Side-chain replacements in a minibinder against an actinomycete glyoxalase-family protein

The site on this target, an actinomycete protein of the glyoxalase/bleomycin resistance protein/dioxygenase superfamily, posed a problem of mixed chemistry. Aromatic and aliphatic side chains lay among charged ones across a helix, strands and loops, so a binder had to cover nonpolar surface while leaving the charges paired or solvated.

Target sequence: MPRLDGRNHINLTVVDLDRSTEFYQAVFEMVVVNDVTPPESGFRFRTLVHPGSFASVVLGRAEPPGDPAVPDRFDERRPGLHHLAYHVPERGDLDDWAAHLDGLGVPHSGVTTSRHEAGSQIWLRDPDHIWLEFYWVNRDFFVDRLRQVWRRERRRTGA

Starting binder sequence: GVEEAVDRLSREFMAKIERIEAEFARELQALVDAAGGDEEEEAKVERETFAKYERIAEGVVAEFKDEERRIRQ

Predicted starting complex, target first:
């Protein structure tokens, strides 16, 4: 089986590069590492990287820009991306994220928890309405179940 | 209603988790049997098979929470 070593980047089409850059810098503390308009590509691309987590986002704006008098934004009902999720390591990181977003005045869902307490999340929109999620998975929910199933299987086989 | 739909979704989710658990137990037992009593090989296949099925279960949990949110909107 060919191997993967993780995701390199996500490319997002945005209406306003500076507006989106300010958002991703403020929310994620990303830094701009590249800004290019490749010949005949039809886009200007700005690359942002989070130094500590290797998370990266590429922001693409149509070149030339679209008509600002004709509003356009992300719609999860169209075929393509529905949302972009970032995993957080601990449940308490969601409380820290909520407080961080509140301090920035960025609207969000607050921390919500699924049935069975299988995971918790925060939902928010970027400036183009792209859906973003901070997601914590309760690994104890399924790790404990897998351990219990294996203990039963070993008892059944006499191991 | 919304709660009835979430109840059905929740039952389907738990059934998927139970199937994953059953597949996990079968696969790991077969790999342990194939290790033939080699303790280092048994520890390796246990570690790798747990990691594999934890990732599979994580994906099912992610799908479930997304579906629950859609129903509740």
């Amino acid at each position: 089986m060919p191997r993967l070593d993780g995701r390199n980047h996500i490319n997002l089409t945005v209406v306003d590069l500076d507006r989106s850059t300010e958002f991703y810098q403020a929310v994620f503390e990303m830094v701009v590492v590249n800004d290019v308009t490749p010949p005949e590509s039809g886009f200007r691309f700005r690359t942002l990287v989070h130094p500590g987590s290797f998370a990266s986002v590429v922001l693409g704006r149509a070149e030339p820009p679209g008509d600002p008098a004709v509003p356009d934004r992300f719609d999860e009902r169209r075929p393509g991306l529905h949302h972009l999720a970032y995993h957080v390591p601990e449940r308490g990181d969601l409380d820290d994220w909520a407080a961080h977003l509140d301090g920035l005045g960025v609207p969000h869902s607050g921390v919500t928890t699924s049935r069975h307490e299988a995971g918790s999340q925060i939902w928010l929109r970027d400036p183009d309405h792209i859906w973003l999620e901070f997601y914590w998975v309760n690994r104890d929910f399924f790790v404990d179940r897998l351990r219990q199933v294996w203990r039963r299987e070993r008892r059944r086989t006499g191991a | 209603g919304v709660e009835e739909a979430v109840d059905r979704l929740s039952r389907e989710f738990m059934a998927k988790i139970e199937r994953i658990e059953a597949e996990f137990a079968r696969e790991l037992q077969a790999l342990v049997d194939a290790a033939g009593g080699d303790e280092e090989e048994e520890a390796k296949v246990e570690r790798e098979t747990f990691a594999k099925y934890e990732r599979i279960a994580e994906g099912v949990v992610a799908e479930f929470k997304d579906e629950e949110r859609r129903i509740r909107q």

All structures and binding outcomes came from computed predictions, and none was measured. The binder met the target with two helices and had 73 residues, so all higher residue numbers belong to the target. Each variant was made from, and compared with, the best design so far.

The first variant had tyrosine in place of Glu58, a second-helix residue that lay against target Val137 and Phe142 and formed a salt bridge with Arg139. The model indicated a stronger interface, and the replacement was kept. Tyrosine retained the packing and hydrogen-bonded to target Tyr135, which may have outweighed the lost ion pair.

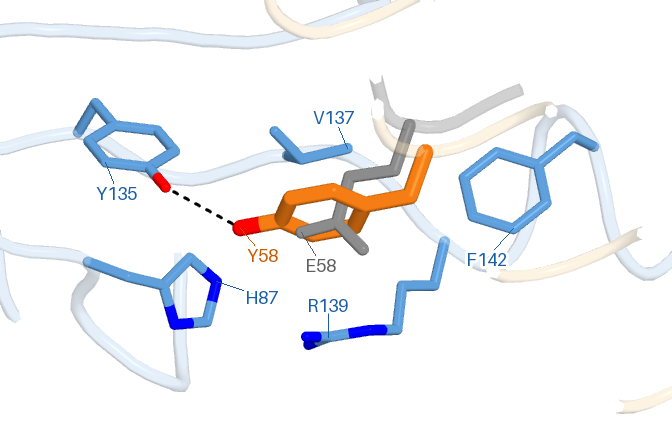
Tyrosine (new side chain, orange) in place of Glu58 (old, gray), with target Tyr135, Val137, Arg139 and Phe142 (blue). Only one of the repeated predictions is pictured each time, with dashes for its possible hydrogen bonds; the discussion ignores those that don't recur across predictions.

Serine in place of Leu28 was combined with tryptophan in place of Phe50. The original residues, one on each helix, both touched target Trp150, and Phe50 also met Leu146 and Arg147. Predicted affinity came out far behind. No reliable bound structure emerged, and neither replacement could be singled out.

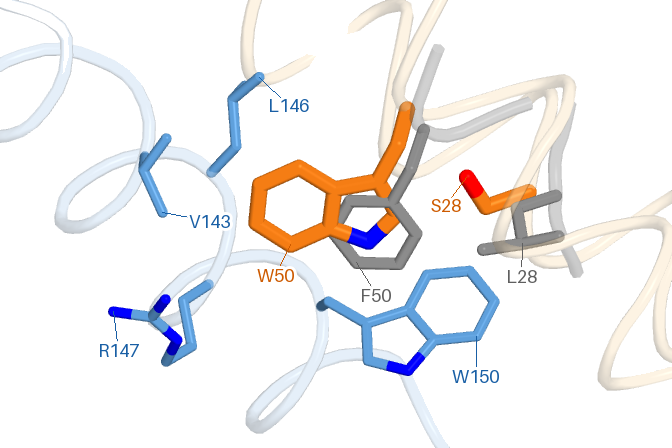
Serine in place of Leu28 and tryptophan in place of Phe50, with target Leu146, Arg147 and Trp150.

Alanine was put in place of Arg72, which sat at the end of the second helix near the like charge of target Arg115. Modelled binding was weaker. Alanine made no lasting contact, and binder Lys65 lost a hydrogen bond to target Gln121, an indirect cost that may have exceeded any relief of repulsion.

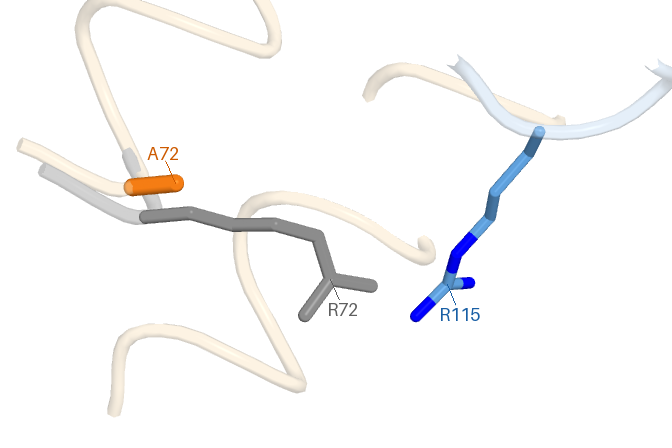
Alanine in place of Arg72, with target Arg115.

Isoleucine in place of Ala62 enlarged a second-helix residue that only grazed target Val137. Predicted binding appeared about the same, and alanine was retained. Isoleucine merely brushed Tyr135, apparently burying little new surface.

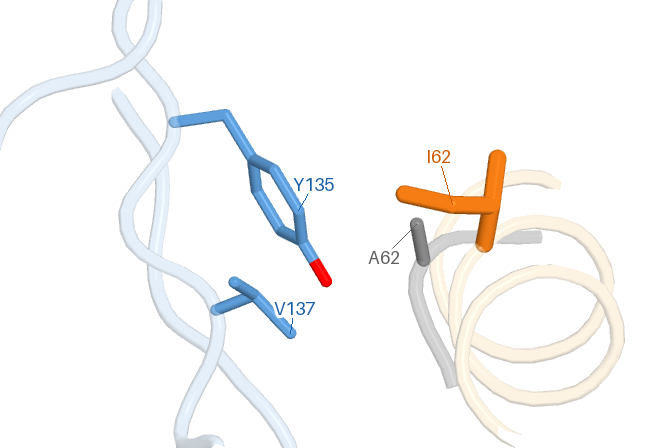
Isoleucine in place of Ala62, with target Tyr135 and Val137.

Another second-helix variant had leucine in place of Glu46, which scarcely reached target Trp150. Computed affinity fell sharply. Leucine settled against Trp150, but binder Gln29 lost its contacts with that ring and Thr157 while bonding to Arg156. This rearrangement may have contributed, though it did not clearly explain so large a loss.

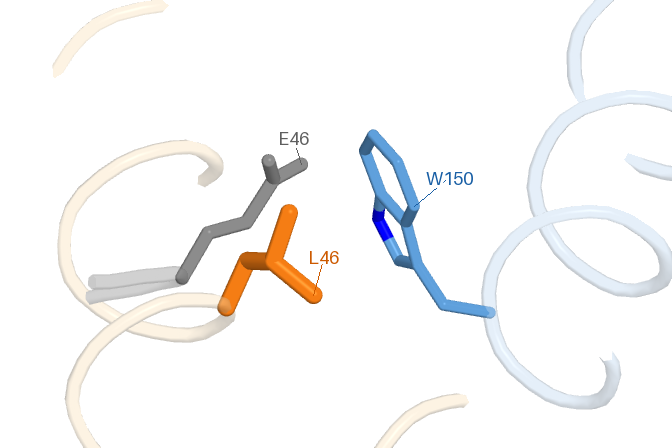
Leucine in place of Glu46, with target Trp150.

Tryptophan was put in place of Arg69, late in the second helix, which rested on target Gln121 and Trp123 and paired with Glu133. According to the structural model, binding increased, and this became the best design so far. The indole kept both packing partners and reached Trp131, suggesting that this aromatic strand surface suited a broad ring better than a charge.

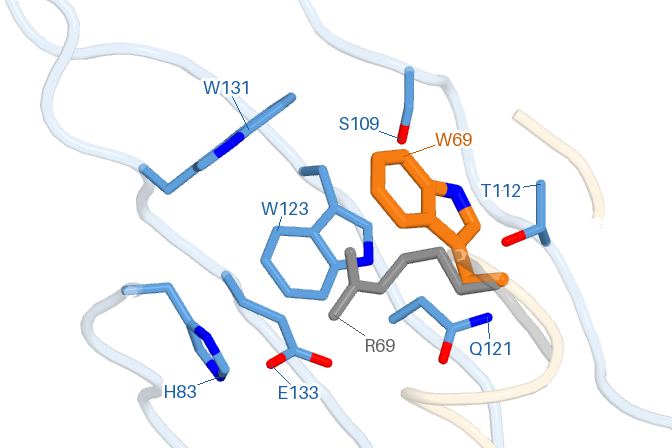
Tryptophan in place of Arg69, with target Gln121, Trp123, Trp131 and Glu133.

Tryptophan in place of Phe24 was paired with arginine in place of Glu54. On the first helix, Phe24 contacted target Leu146 and Trp150; on the second, Glu54 touched Phe142 and Val143 and formed a salt bridge with Arg139. The model indicated a much weaker interface and could not place the binder confidently. Crowding and charge repulsion were both plausible causes.

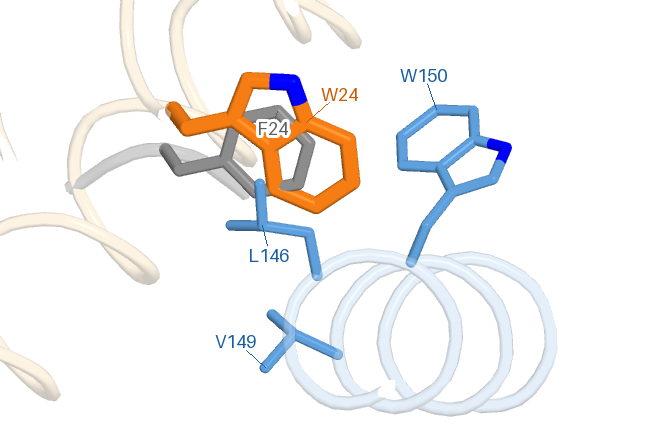
Tryptophan in place of Phe24, with target Leu146, Val149 and Trp150.

Histidine in place of Phe13 altered a first-helix ring that lay against target His116 and Phe141. Predicted affinity came out far behind the best design so far. Histidine held no steady contact, and binder Ile17 and Glu54 lost packing against the target helix. The smaller, more polar ring probably failed to seat this part of the interface.

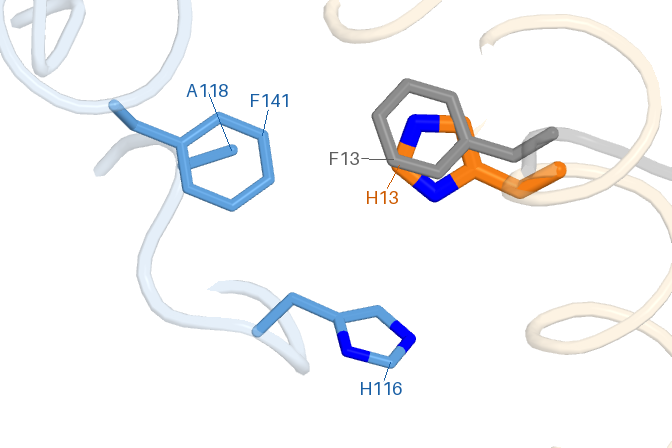
Histidine in place of Phe13, with target His116, Ala118 and Phe141.

Tyrosine was next put in place of Leu28, a packing partner of target Trp150. Modelled binding was weaker. Tyrosine hydrogen-bonded to Trp150 and reached Glu153 and Arg154, but binder Gln29 lost its hold on Trp150 and Thr157. The larger ring may have gained its contacts at its neighbor's expense.

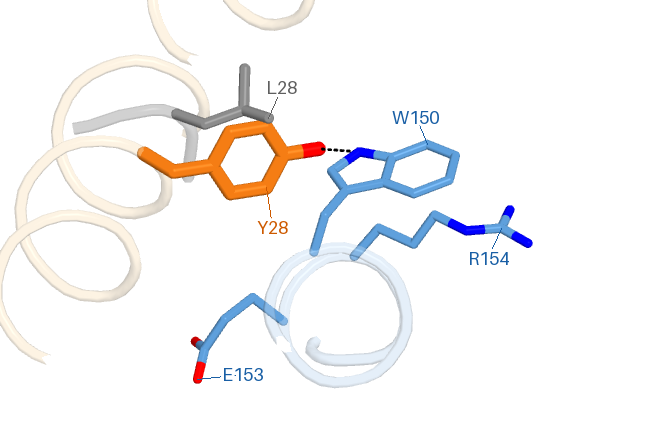
Tyrosine in place of Leu28, with target Trp150, Glu153 and Arg154.

Arginine in place of Gln29 changed that first-helix neighbor, which touched target Trp150 and hydrogen-bonded to Thr157. Predicted binding appeared essentially unaffected, and glutamine stayed. Arginine kept the Trp150 contact and exchanged the hydrogen bond for a salt bridge with Glu153, apparently an even trade.

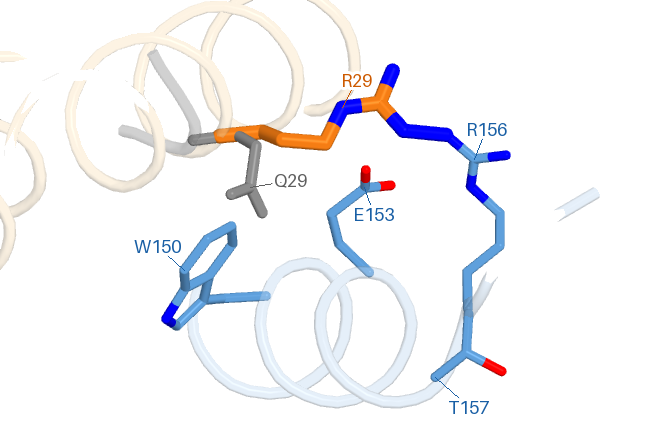
Arginine in place of Gln29, with target Trp150, Glu153 and Thr157.

Glutamate in place of Tyr58 was combined with isoleucine in place of Ala62. The tyrosine lay against target His87, Val137 and Phe142 and bonded to Tyr135, while the alanine grazed Val137. Computed affinity climbed, and both replacements were carried forward. Glutamate restored the Arg139 salt bridge, and isoleucine now packed against Tyr135 and Val137. Earlier, glutamate had ranked below tyrosine and isoleucine alone had made little difference, so the positions probably depended on each other, with tyrosine and isoleucine perhaps competing for the same surface.

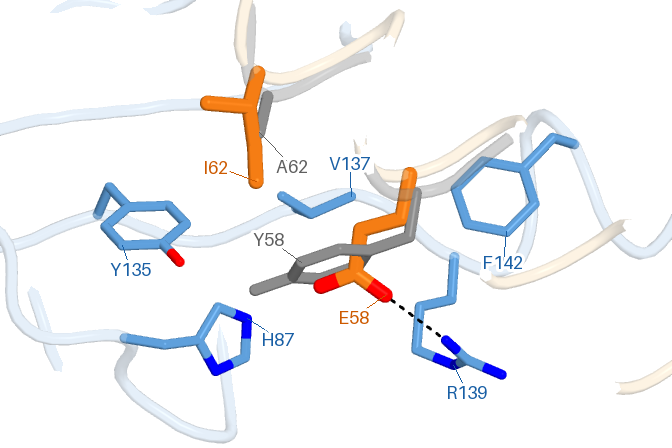
Glutamate in place of Tyr58 and isoleucine in place of Ala62, with target Tyr135, Val137, Arg139 and Phe142.

Arginine in place of Glu54, the other partner of target Arg139, was then examined alone. According to the structural model, binding decreased. Packing against Phe142 and Val143 persisted but the salt bridge was gone, pointing to the charge reversal as the likely cost.

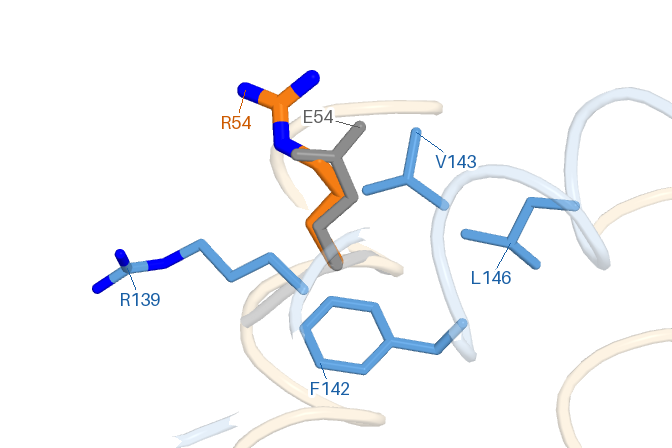
Arginine in place of Glu54, with target Arg139, Phe142 and Val143.

Leucine was put in place of Ala57, which touched target Phe142 from the second helix. The model indicated an interface of similar strength, and alanine was retained. Leucine also reached Leu146, perhaps adding little because other binder residues already covered it.

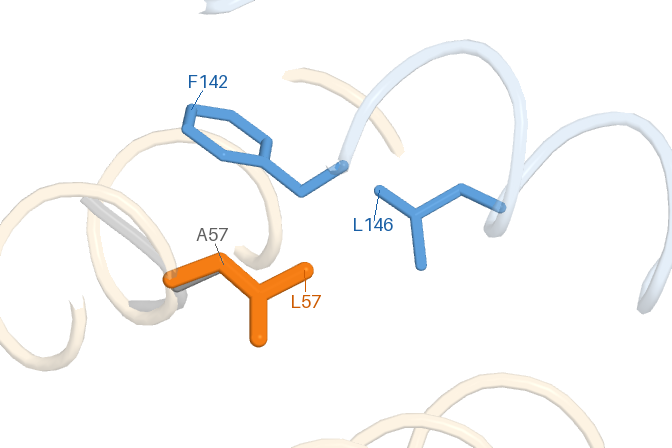
Leucine in place of Ala57, with target Phe142 and Leu146.

Methionine in place of Ala25 lengthened a first-helix residue that rested against target Glu153. Predicted affinity came out about even, and the replacement was not kept. Methionine added contact with Val149 while binder Tyr53 lost contact with Leu146, changes that may have cancelled.

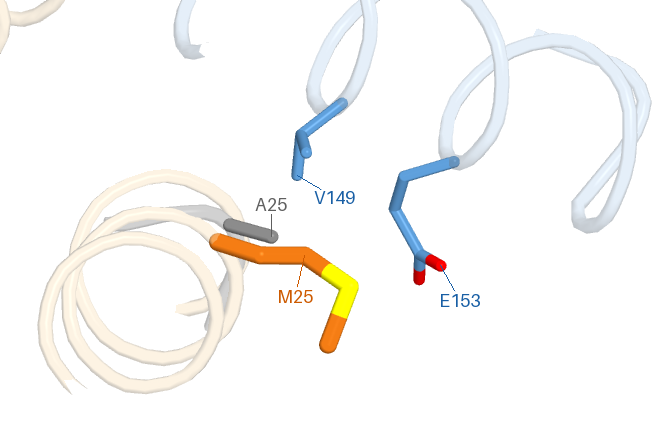
Methionine in place of Ala25, with target Val149 and Glu153.

Threonine was put in place of Val6, which lay against target Arg115 early in the first helix. Modelled binding was about the same, and valine stayed. The similarly shaped threonine made the same contact, suggesting that a hydroxyl was tolerated here.

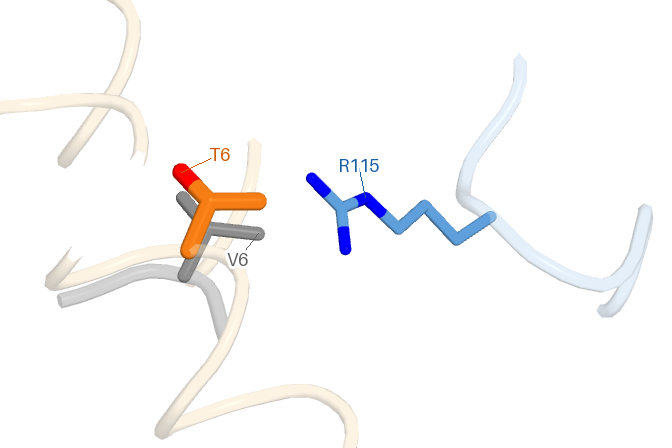
Threonine in place of Val6, with target Arg115.

Glutamate in place of Leu28 accompanied alanine in place of Asp66. The leucine touched target Trp150, and the second-helix aspartate sat near the like charge of Glu133. Predicted binding appeared greatly diminished, with no dependable bound arrangement. Putting a charge into the packing around Trp150 was a plausible cause, but neither replacement was examined alone.

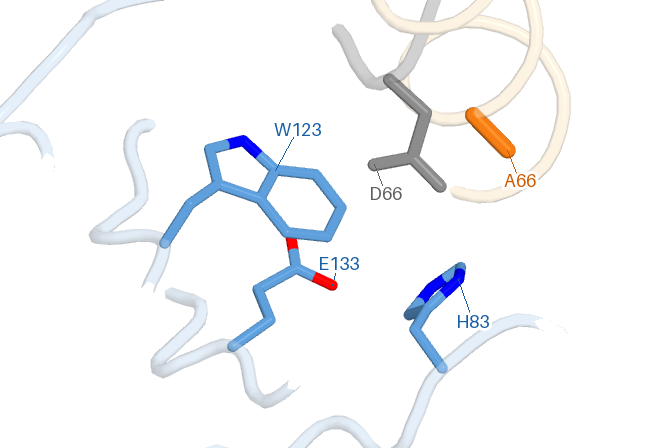
Alanine in place of Asp66, with target His83, Trp123 and Glu133.

Leucine was put in place of Phe24, whose ring spanned target Leu146 and Trp150. Computed affinity fell. Leucine still met Leu146 but no longer reached Trp150, and binder Tyr53 lost its Leu146 contact. The size and shape of phenylalanine probably fitted this space better.

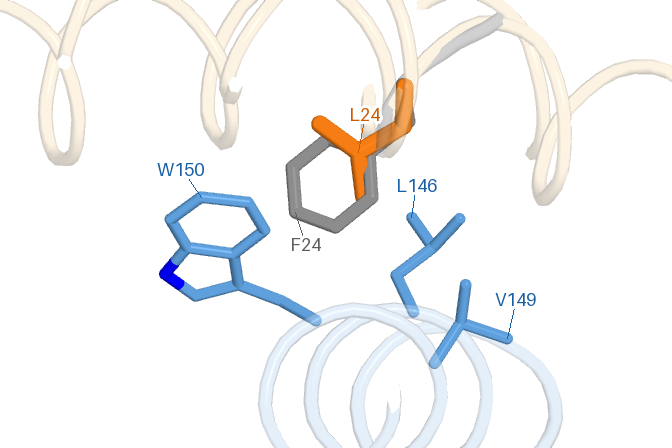
Leucine in place of Phe24, with target Leu146, Val149 and Trp150.

The best design overall carried isoleucine in place of Ala62 and tryptophan in place of Arg69, with position 58 returned to glutamate. It was predicted to bind far better than the starting design, and its interface was modelled with confidence.

Final binder sequence: GVEEAVDRLSREFMAKIERIEAEFARELQALVDAAGGDEEEEAKVERETFAKYERIAEGVVIEFKDEEWRIRQ

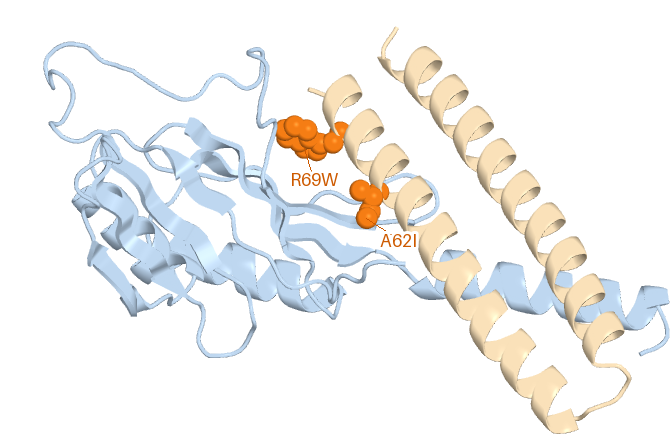
The final complex, with the target pale blue, the binder pale orange, and binder Ile62 and Trp69 as orange spheres.

The predictions favored a binder with aromatic residues spread along the site: Phe13 against target His116 and Phe141, Phe24 and Phe50 against Leu146 and Trp150, and Trp69 against Trp123 and Trp131, although Phe50 was never replaced alone. They also favored leucine at binder position 28 beside Trp150, glutamate at 54 facing Arg139, and glutamate at 58 when isoleucine at 62 covered Tyr135 and Val137. Binder positions 6, 25, 29 and 57 accepted the replacements tried without predicted gain. The changes to avoid were a polar ring at 13, a smaller side chain at 24, a positive charge at 54, alanine at 72, and tyrosine at 28 or leucine at 46, both of which added contacts at target Trp150 but disturbed those already around it.